# Nanobody variants against a Vibrionaceae MmcQ/YjbR protein

A helical tryptophan, accompanied by other hydrophobic side chains and several acidic ones, marked the site examined on a MmcQ/YjbR family DNA-binding protein from Vibrionaceae.

Target sequence: MCDEESRVIRNEYIDYLLAKPCCEDSFPFGPEAHVFKVFNKMFALIGYRNEQLSITLKAAPEDVTFLTEEFTSIERGYHMNKKHWITITPSSDITVSMIEAWIDDSYSLVTSKLTKLEKSQIKK

Starting nanobody: ELQLVESGGGLVQAGGSLTVSCAASGFKRLFGVVGWSRQAPGKERELVAMIRSGGSTEYADTVEGRFTISRDNAKNTLYLQMNSLKPEDTAMYYCVASFGFMALRNLEGFRYWGQGTQVTVSG

The two are predicted to dock like this:
């Protein structure tokens, strides 16, 4: 699963995530769990499940329900609050554009709960 | 890949009505946020109406009360019913889509655009 195509796709998502304002990344659980935060609040995790690339994102509870019912490759968050998180295993029915849109949603959801001061630092 | 094709544009007299349609293909159904944008001659593109997966709608102030967005999931088709048309409604009308769920009040989040259908309101 760690072939060149997988590595290229993972790097594209990493670059997209790192482009979010005030994004900080780390590997708190080792090199296969890449965590992305804004003001210390997680909005994304890139990792592996069963040797497949996985992307974990925050979503509103109704969107979690919709996405997990619509896509078999999307599950409620693994090791996360199951009401608010999804884990995506990229597959042929999920495009890069879809994942990037859901990254945008996760970032927006997390940043909507920040303090006024923190929000002002993001709107540069 | 999702493709959007508009139809139903044409010439209509002021005060008249027209329905434009948007057929989606290349994906099994529309979800996220879908809508209509327009560009009048010499003006910037503007979002006219949008509808979310859950059915909630939003409209530009300039069209609210006159325009109705709807969709038919079985046909994978989006509609814009335009009533009480005015000459200032003359524009190229574009079907737009995003797979995200958060409300968008601008056009930057809509990654899919059709080629457009011309609506011309005379009189």
């Amino acid at each position: 699963m760690c072939d060149e195509e997988s590595r290229v796709i993972r790097n594209e998502y990493i670059d997209y995530l790192l482009a979010k304002p005030c994004c900080e990344d780390s590997f708190p659980f080792g090199p296969e769990a890449h965590v992305f935060k804004v003001f210390n609040k997680m909005f994304a995790l890139i990792g592996y499940r069963n040797e497949q690339l996985s992307i974990t994102l925050k979503a509103a509870p109704e969107d979690v329900t919709f996405l997990t019912e619509e896509f078999t490759s999307i599950e409620r968050g693994y090791h996360m609050n199951k009401k608010h998180w999804i884990t995506i295993t990229p597959s042929s029915d999920i495009t890069v554009s879809m994942i990037e849109a859901w990254i945008d949603d996760s970032y927006s959801l997390v940043t909507s709960k920040l303090t006024k001061l923190e929000k002002s630092q993001i709107k540069k | 890949e999702l493709q959007l094709v508009e139809s139903g544009g044409g010439l209509v007299q002021a005060g008249g009505s027209l329905t434009v349609s948007c057929a989606a293909s290349g994906f099994k159904r529309l979800f996220g946020v879908v809508g209509w944008s327009r560009q009048a001659p010499g003006k910037e593109r503007e979002l006219v109406a949008m509808i979310r997966s859950g059915g909630s709608t939003e409209y530009a102030d300039t069209v609210e009360g006159r325009f109705t967005i709807s969709r038919d999931n079985a046909k994978n088709t989006l509609y814009l019913q335009m009533n009480s048309l005015k000459p200032e409604d003359t524009a190229m009308y574009y079907c737009v889509a995003s797979f995200g769920f958060m409300a968008l009040r601008n056009l930057e989040g809509f990654r899919y655009w059709g080629q457009g259908t011309q609506v011309t309101v005379s009189g």

All structures were computed, and the effect of each change was inferred from the predicted interface rather than measured. Numbering ran sequentially along each chain, without an antibody scheme.

Initially, the nanobody's CDR1 loop met target Phe66, Glu70, Phe71, Met98 and Trp102. Its CDR3 loop lay against the target helices bearing Asp63 to Leu67 and Met98 to Ser108. Each round changed the nanobody, starting from the best design so far.

1. Phe101→His replaced a CDR3 ring that rested against target Asp63, Phe66, Leu67 and Trp102, at a residue whose backbone hydrogen-bonded to Asp105. With this change, recognition of the target was predicted to deteriorate sharply. No reliable binding arrangement emerged, perhaps because the smaller, more polar histidine suited this largely hydrophobic patch poorly.

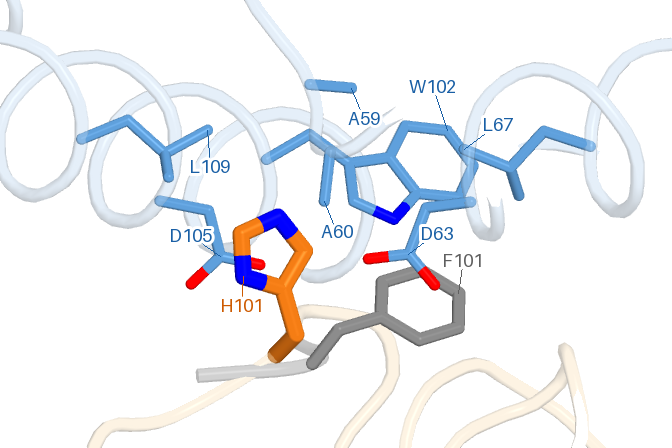
Phe101→His near target Asp63, Leu67, Trp102 and Asp105, with the old side chain gray, the new one orange and target residues blue. The close-ups each come from a single predicted structure, whose polar contacts are dashed; some don't hold up in repeat predictions, and the text doesn't count them.

2. Gly32→Arg in CDR1 was paired with Gly100→Ser in CDR3. Gly32 had no stable target contact, while Gly100 grazed target Ala101, Trp102 and Asp105. The resulting complex was predicted to be far looser than the starting one, which was retained. The nanobody could not be placed with confidence. A bulky arginine may have disturbed CDR1, although neither change was tested alone.

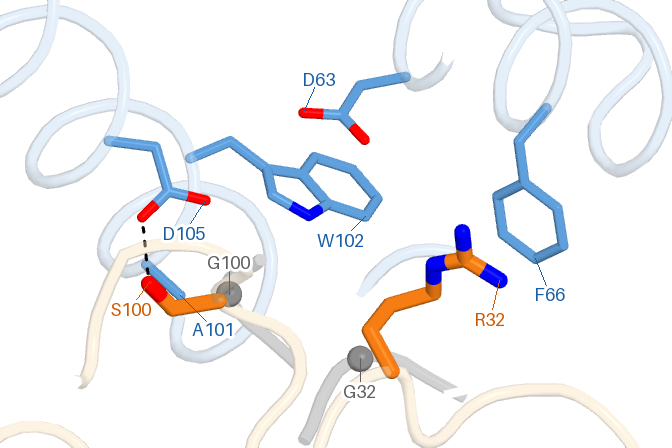
Gly100→Ser and Gly32→Arg, with target Asp63, Phe66, Ala101, Trp102 and Asp105.

3. Leu30→Arg altered a CDR1 residue that had no consistent contact with the target. Predicted engagement intensified, and the variant became the best design so far. Arg30 lay against target Phe66 and Glu70, forming a salt bridge and a backbone hydrogen bond with the latter. Nanobody Arg29 also gained contacts with target Glu70 and Phe71. Placing a positive charge beside the glutamate probably explained the gain.

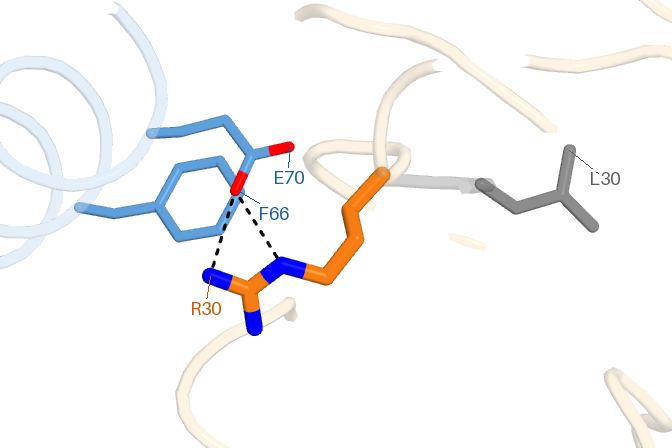
Leu30→Arg, with target Phe66 and Glu70.

4. Phe31→Thr, Phe99→Tyr and Glu108→Asp were made together. Phe31 by now only brushed target Phe66, Phe99 rested on target Met98 with a backbone hydrogen bond to Trp102, and Glu108 had no lasting contact. Predicted affinity stood about level with that of the round 3 design, which was kept. The new residues behaved like the old ones, consistent with this tolerance, though nanobody Arg29 lost its contact with target Met98.

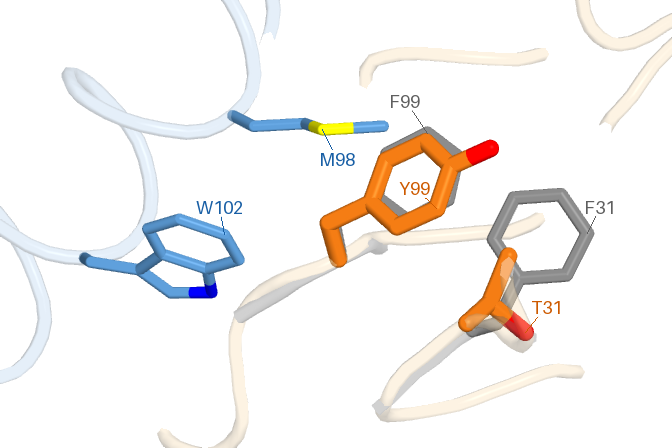
Phe99→Tyr and Phe31→Thr, with target Met98 and Trp102.

5. Gly100→Ser was combined with Arg111→Lys. Gly100 only skimmed the target, whereas Arg111 hydrogen-bonded to target Tyr16 and formed salt bridges with Glu100 and Asp104. Recognition was predicted to deteriorate, and the pair was set aside. Ser100 gained a hydrogen bond to target Asp105, but Lys111 exchanged the arginine's network for a hydrogen bond to target Ser97. That loss may have outweighed the gain in this pose.

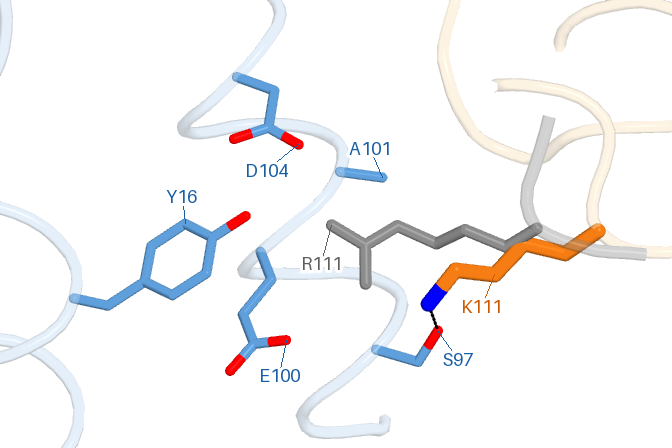
Arg111→Lys, with target Tyr16, Ser97, Glu100 and Asp104.

6. Arg29→Glu was accompanied by Leu104→Tyr. Arg29 had touched target Glu70, Phe71 and Met98, hydrogen-bonded to the Glu70 backbone and paired with Asp93; nanobody Leu104 had no stable partner. The modelled complex was about as tight as that of the round 3 design, which remained in place. Neither new residue held a target contact, and nanobody Arg30 lost some of its own. The contacts did not explain why reversing the charge cost so little.

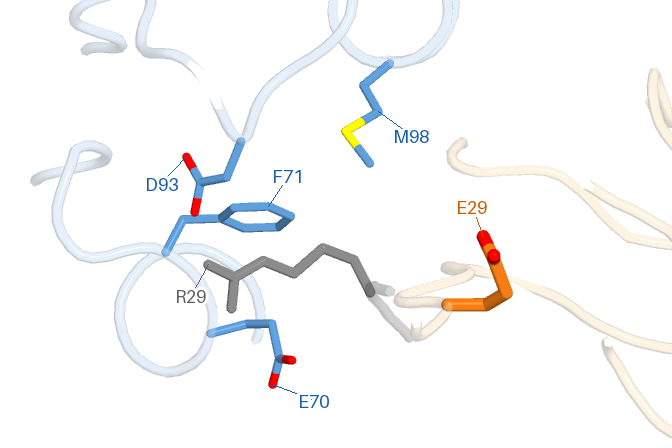
Arg29→Glu, with target Glu70, Phe71, Asp93 and Met98.

7. Phe101→Met and Met102→Phe swapped neighboring CDR3 side chains. Phe101 had lain against target Asp63, Phe66, Leu67 and Asp105, and both residues made backbone hydrogen bonds to Asp105. Predicted engagement waned, so the swap was dropped. The hydrogen bonds survived, and Met101 reached most of the same residues. A flexible chain may have filled the patch less well than a flat ring, but the change at 102 could also have contributed.

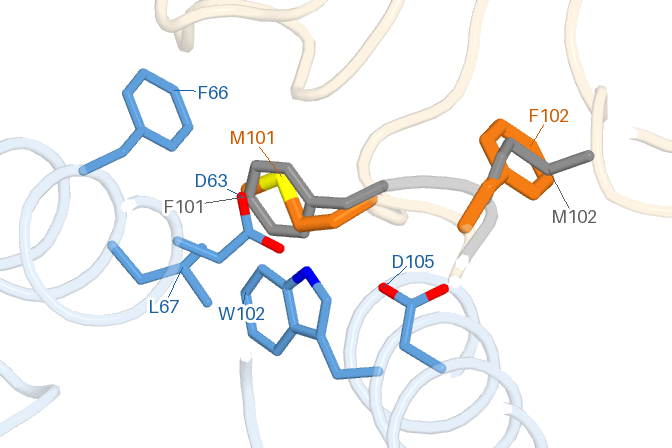
Phe101→Met and Met102→Phe, with target Asp63, Phe66, Leu67, Trp102 and Asp105.

8. Lys28→Leu was made alongside Gly100→Ser and Arg111→Lys. Lys28 had no persistent contact at this stage, Gly100 grazed the target, and Arg111 held target Tyr16, Glu100 and Asp104. Predicted affinity stood above that of the round 3 design, and all three changes were carried forward. Ser100 hydrogen-bonded to target Asp105, while Leu28 and Lys111 had no stable partners. The pose shifted, so that nanobody Arg29 formed a salt bridge with target Glu70 and Arg30 took over its pairing with target Asp93. Only Lys28→Leu distinguished this variant from round 5, so it made the difference in this background, possibly by letting CDR1 settle differently.

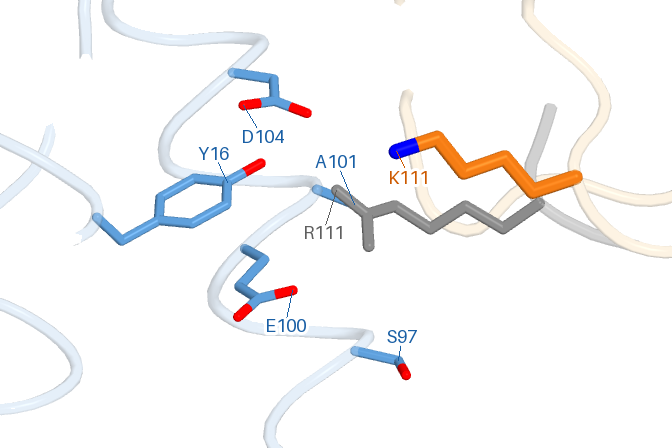
Arg111→Lys, with target Tyr16, Ser97, Glu100, Ala101 and Asp104.

9. Phe101→Ile removed the ring lying against target Asp63, Phe66, Leu67 and Trp102. Recognition was expected to deteriorate greatly relative to the round 8 design, which was retained. Ile101 kept the backbone hydrogen bond to target Asp105 and most of the packing, but did not reach Trp102. A shorter, branched side chain apparently could not substitute for a broad aromatic face.

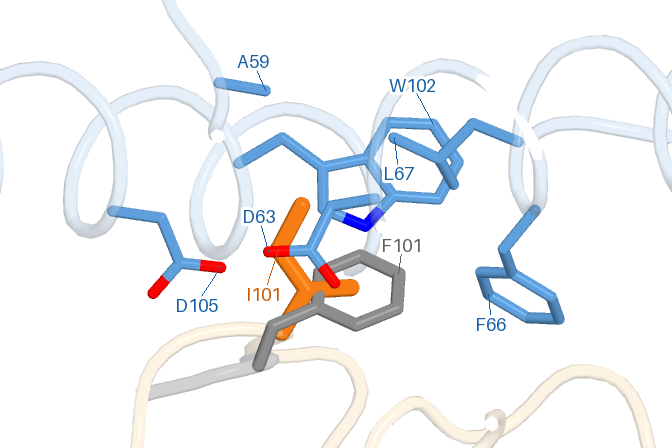
Phe101→Ile, with target Asp63, Phe66, Leu67, Trp102 and Asp105.

10. Arg30→Ser, Phe99→Pro and Tyr112→Lys were combined. Arg30 had bridged target Glu70 and Asp93, Phe99 had contacted target Ser97, Met98 and Trp102, and Tyr112 had just brushed Ser97. The complex was predicted to be far looser than with the best design so far, and the variant was discarded. No dependable pose was found. Proline lacks an amide hydrogen and restricts the backbone, so it may have broken the hydrogen bond to target Trp102, though the lost salt bridges were another plausible cause.

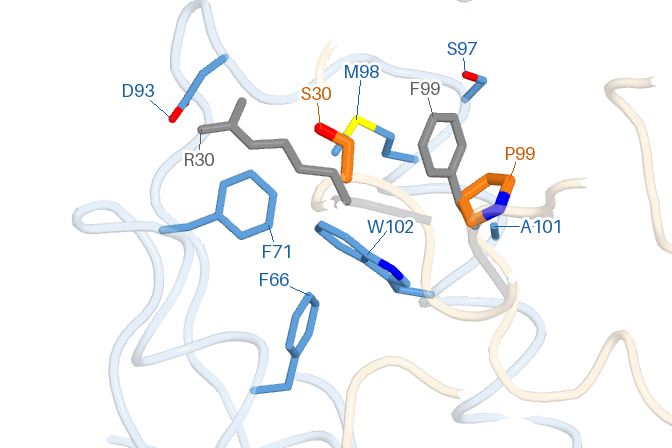
Phe99→Pro and Arg30→Ser, with target Phe71, Asp93, Ser97, Met98 and Trp102.

11. Arg29→Ser came with the reversion Lys111→Arg. Arg29 had formed a salt bridge with target Glu70, while Lys111 had no regular partner. Computed engagement waned, and neither change was kept. Ser29 only grazed target Phe66 and Glu70, whereas Arg111 regained target Tyr16, Glu100 and Asp104. Restoring that network seemingly did not offset the lost CDR1 charge pair.

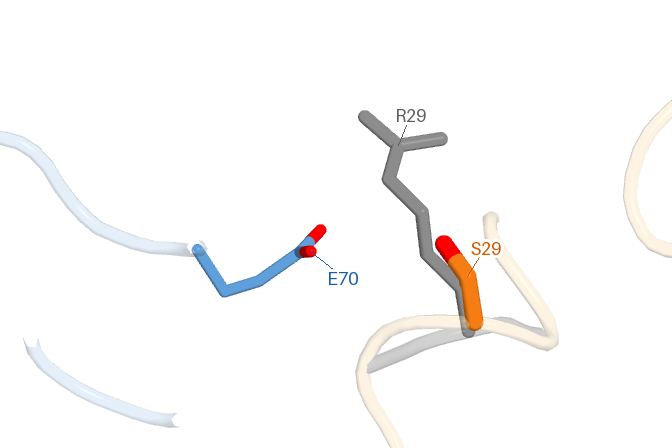
Arg29→Ser, with target Glu70.

12. Arg29→Asn, made alone, replaced the same arginine beside target Glu70. Predicted affinity stood below that of the round 8 design, which stayed. Asn29 still hydrogen-bonded to the glutamate, but the salt bridge and packing were gone. In this pose, a short neutral amide appeared to offer less than a long, positively charged side chain.

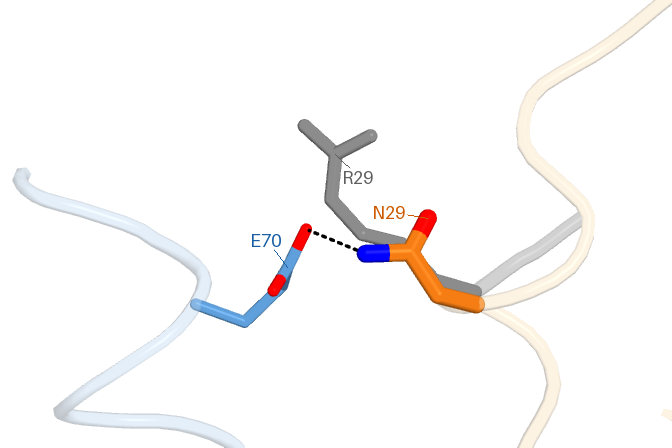
Arg29→Asn, with target Glu70.

13. Arg29→Thr, Arg30→Lys and Phe99→Thr altered both loops. The arginines had shared target Glu70, Arg30 also reaching Phe71 and Asp93, and Phe99 had covered target Ser97 and Met98. Recognition was predicted to deteriorate severely, and the changes were rejected. No trustworthy placement remained. Losing a CDR1 charge together with a CDR3 ring may have been responsible, but the individual effects could not be separated.

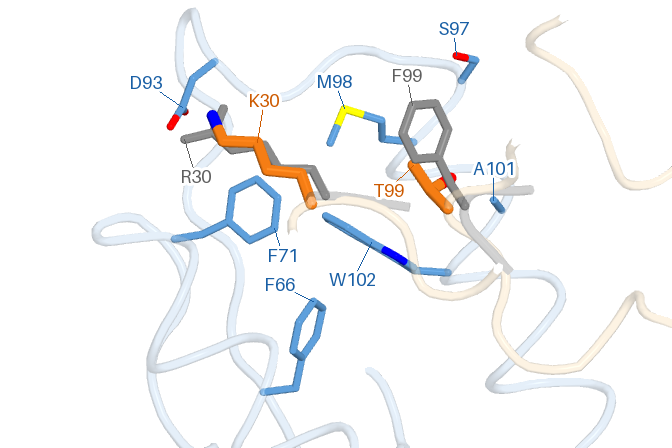
Phe99→Thr and Arg30→Lys, with target Phe71, Asp93, Ser97, Met98 and Trp102.

14. Arg29→Lys exchanged the arginine that lay against target Glu70 and paired with its charge. The modelled complex was essentially as tight as that of the round 8 design, which was kept. Lys29 preserved both the packing and the salt bridge, suggesting that length and positive charge mattered more here than arginine's particular end group.

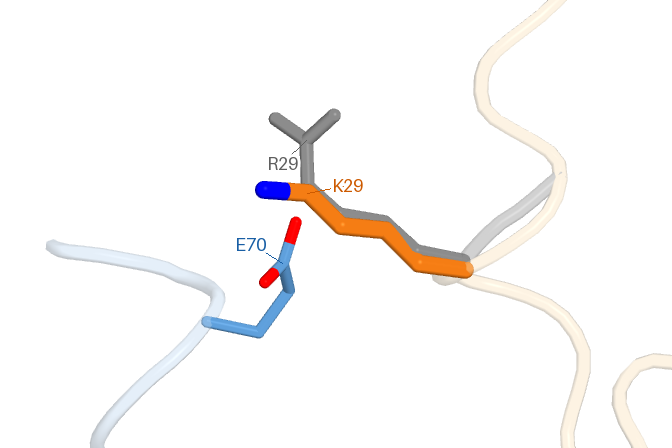
Arg29→Lys, with target Glu70.

15. Arg30→Tyr replaced the residue that rested on target Glu70 and Phe71 and formed salt bridges with Glu70 and Asp93. Predicted engagement waned, so arginine was retained. Tyr30 settled against target Phe71 and Met98, but this hydrophobic contact probably failed to compensate for the lost pairing with the acids.

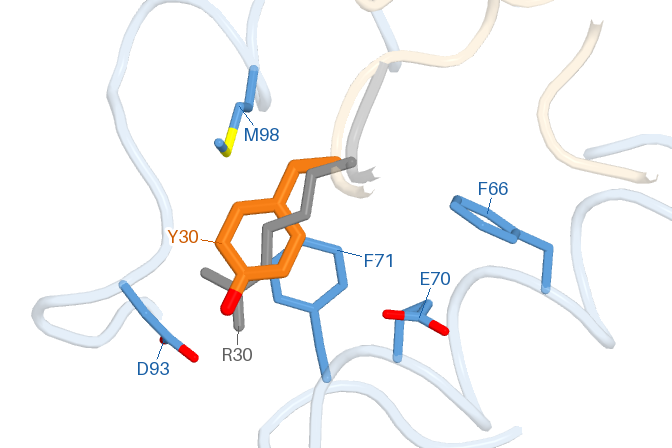
Arg30→Tyr, with target Glu70, Phe71, Asp93 and Met98.

16. Phe99→Tyr was paired with Leu104→Gly. Phe99 had touched target Ser97 and Met98, with a backbone hydrogen bond to Trp102, while Leu104 had no stable contact. Predicted affinity stood above that of the round 8 design, and both changes were adopted. Tyr99 kept the contacts with target Met98 and Trp102, and Gly104 added none, leaving the gain unexplained by contacts. Since Tyr99 had also appeared in the neutral round 4, glycine may have eased the loop's conformation, but neither change was isolated.

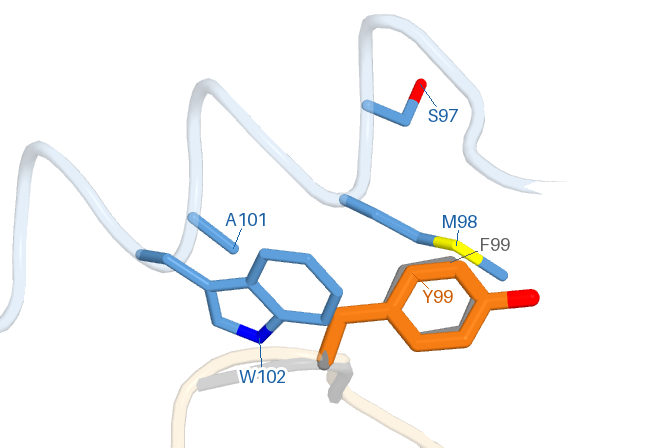
Phe99→Tyr, with target Ser97, Met98, Ala101 and Trp102.

The round 16 design was the best overall, with a confidently modelled interface and predicted binding far better than that of the start. It carried Lys28→Leu, Leu30→Arg, Phe99→Tyr, Gly100→Ser, Leu104→Gly and Arg111→Lys.

Final nanobody: ELQLVESGGGLVQAGGSLTVSCAASGFLRRFGVVGWSRQAPGKERELVAMIRSGGSTEYADTVEGRFTISRDNAKNTLYLQMNSLKPEDTAMYYCVASYSFMAGRNLEGFKYWGQGTQVTVSG

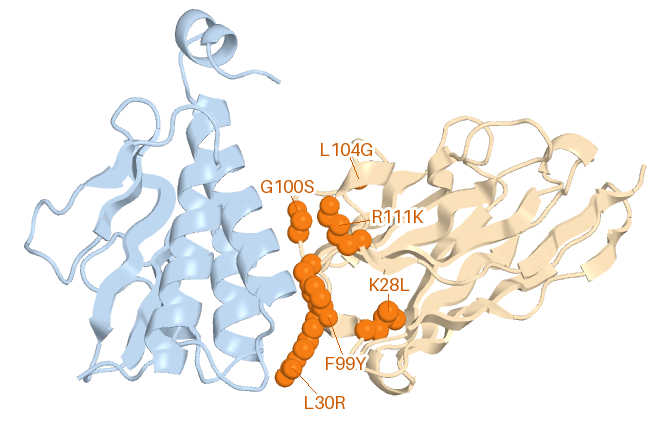
The whole final complex, with the target pale blue, the nanobody pale orange and side chains that differ from the start as orange spheres.

The predictions favored a binder that combined aromatic packing from CDR3 with positive charge in CDR1. The clearest preference was for phenylalanine at nanobody position 101, against target Asp63, Phe66, Leu67 and Trp102. Position 99 accepted phenylalanine or tyrosine over target Met98, with a backbone hydrogen bond to Trp102. In the final model, nanobody Ser100 and the Phe101 backbone hydrogen-bonded to target Asp105, while nanobody Met102 covered target Asp105, Ser108 and Leu109. In CDR1, arginine was favored at 30, spanning target Glu70 and Asp93, and the final pose preferred arginine or lysine at 29. Salt bridges from position 111 were dispensable once Leu28 was present.

The predictions argued against histidine or an aliphatic side chain at 101, an uncharged residue at 30 and, in the final pose, a short neutral one at 29. Proline or threonine at 99 and arginine at 32 also warranted caution, although each was seen only alongside other changes.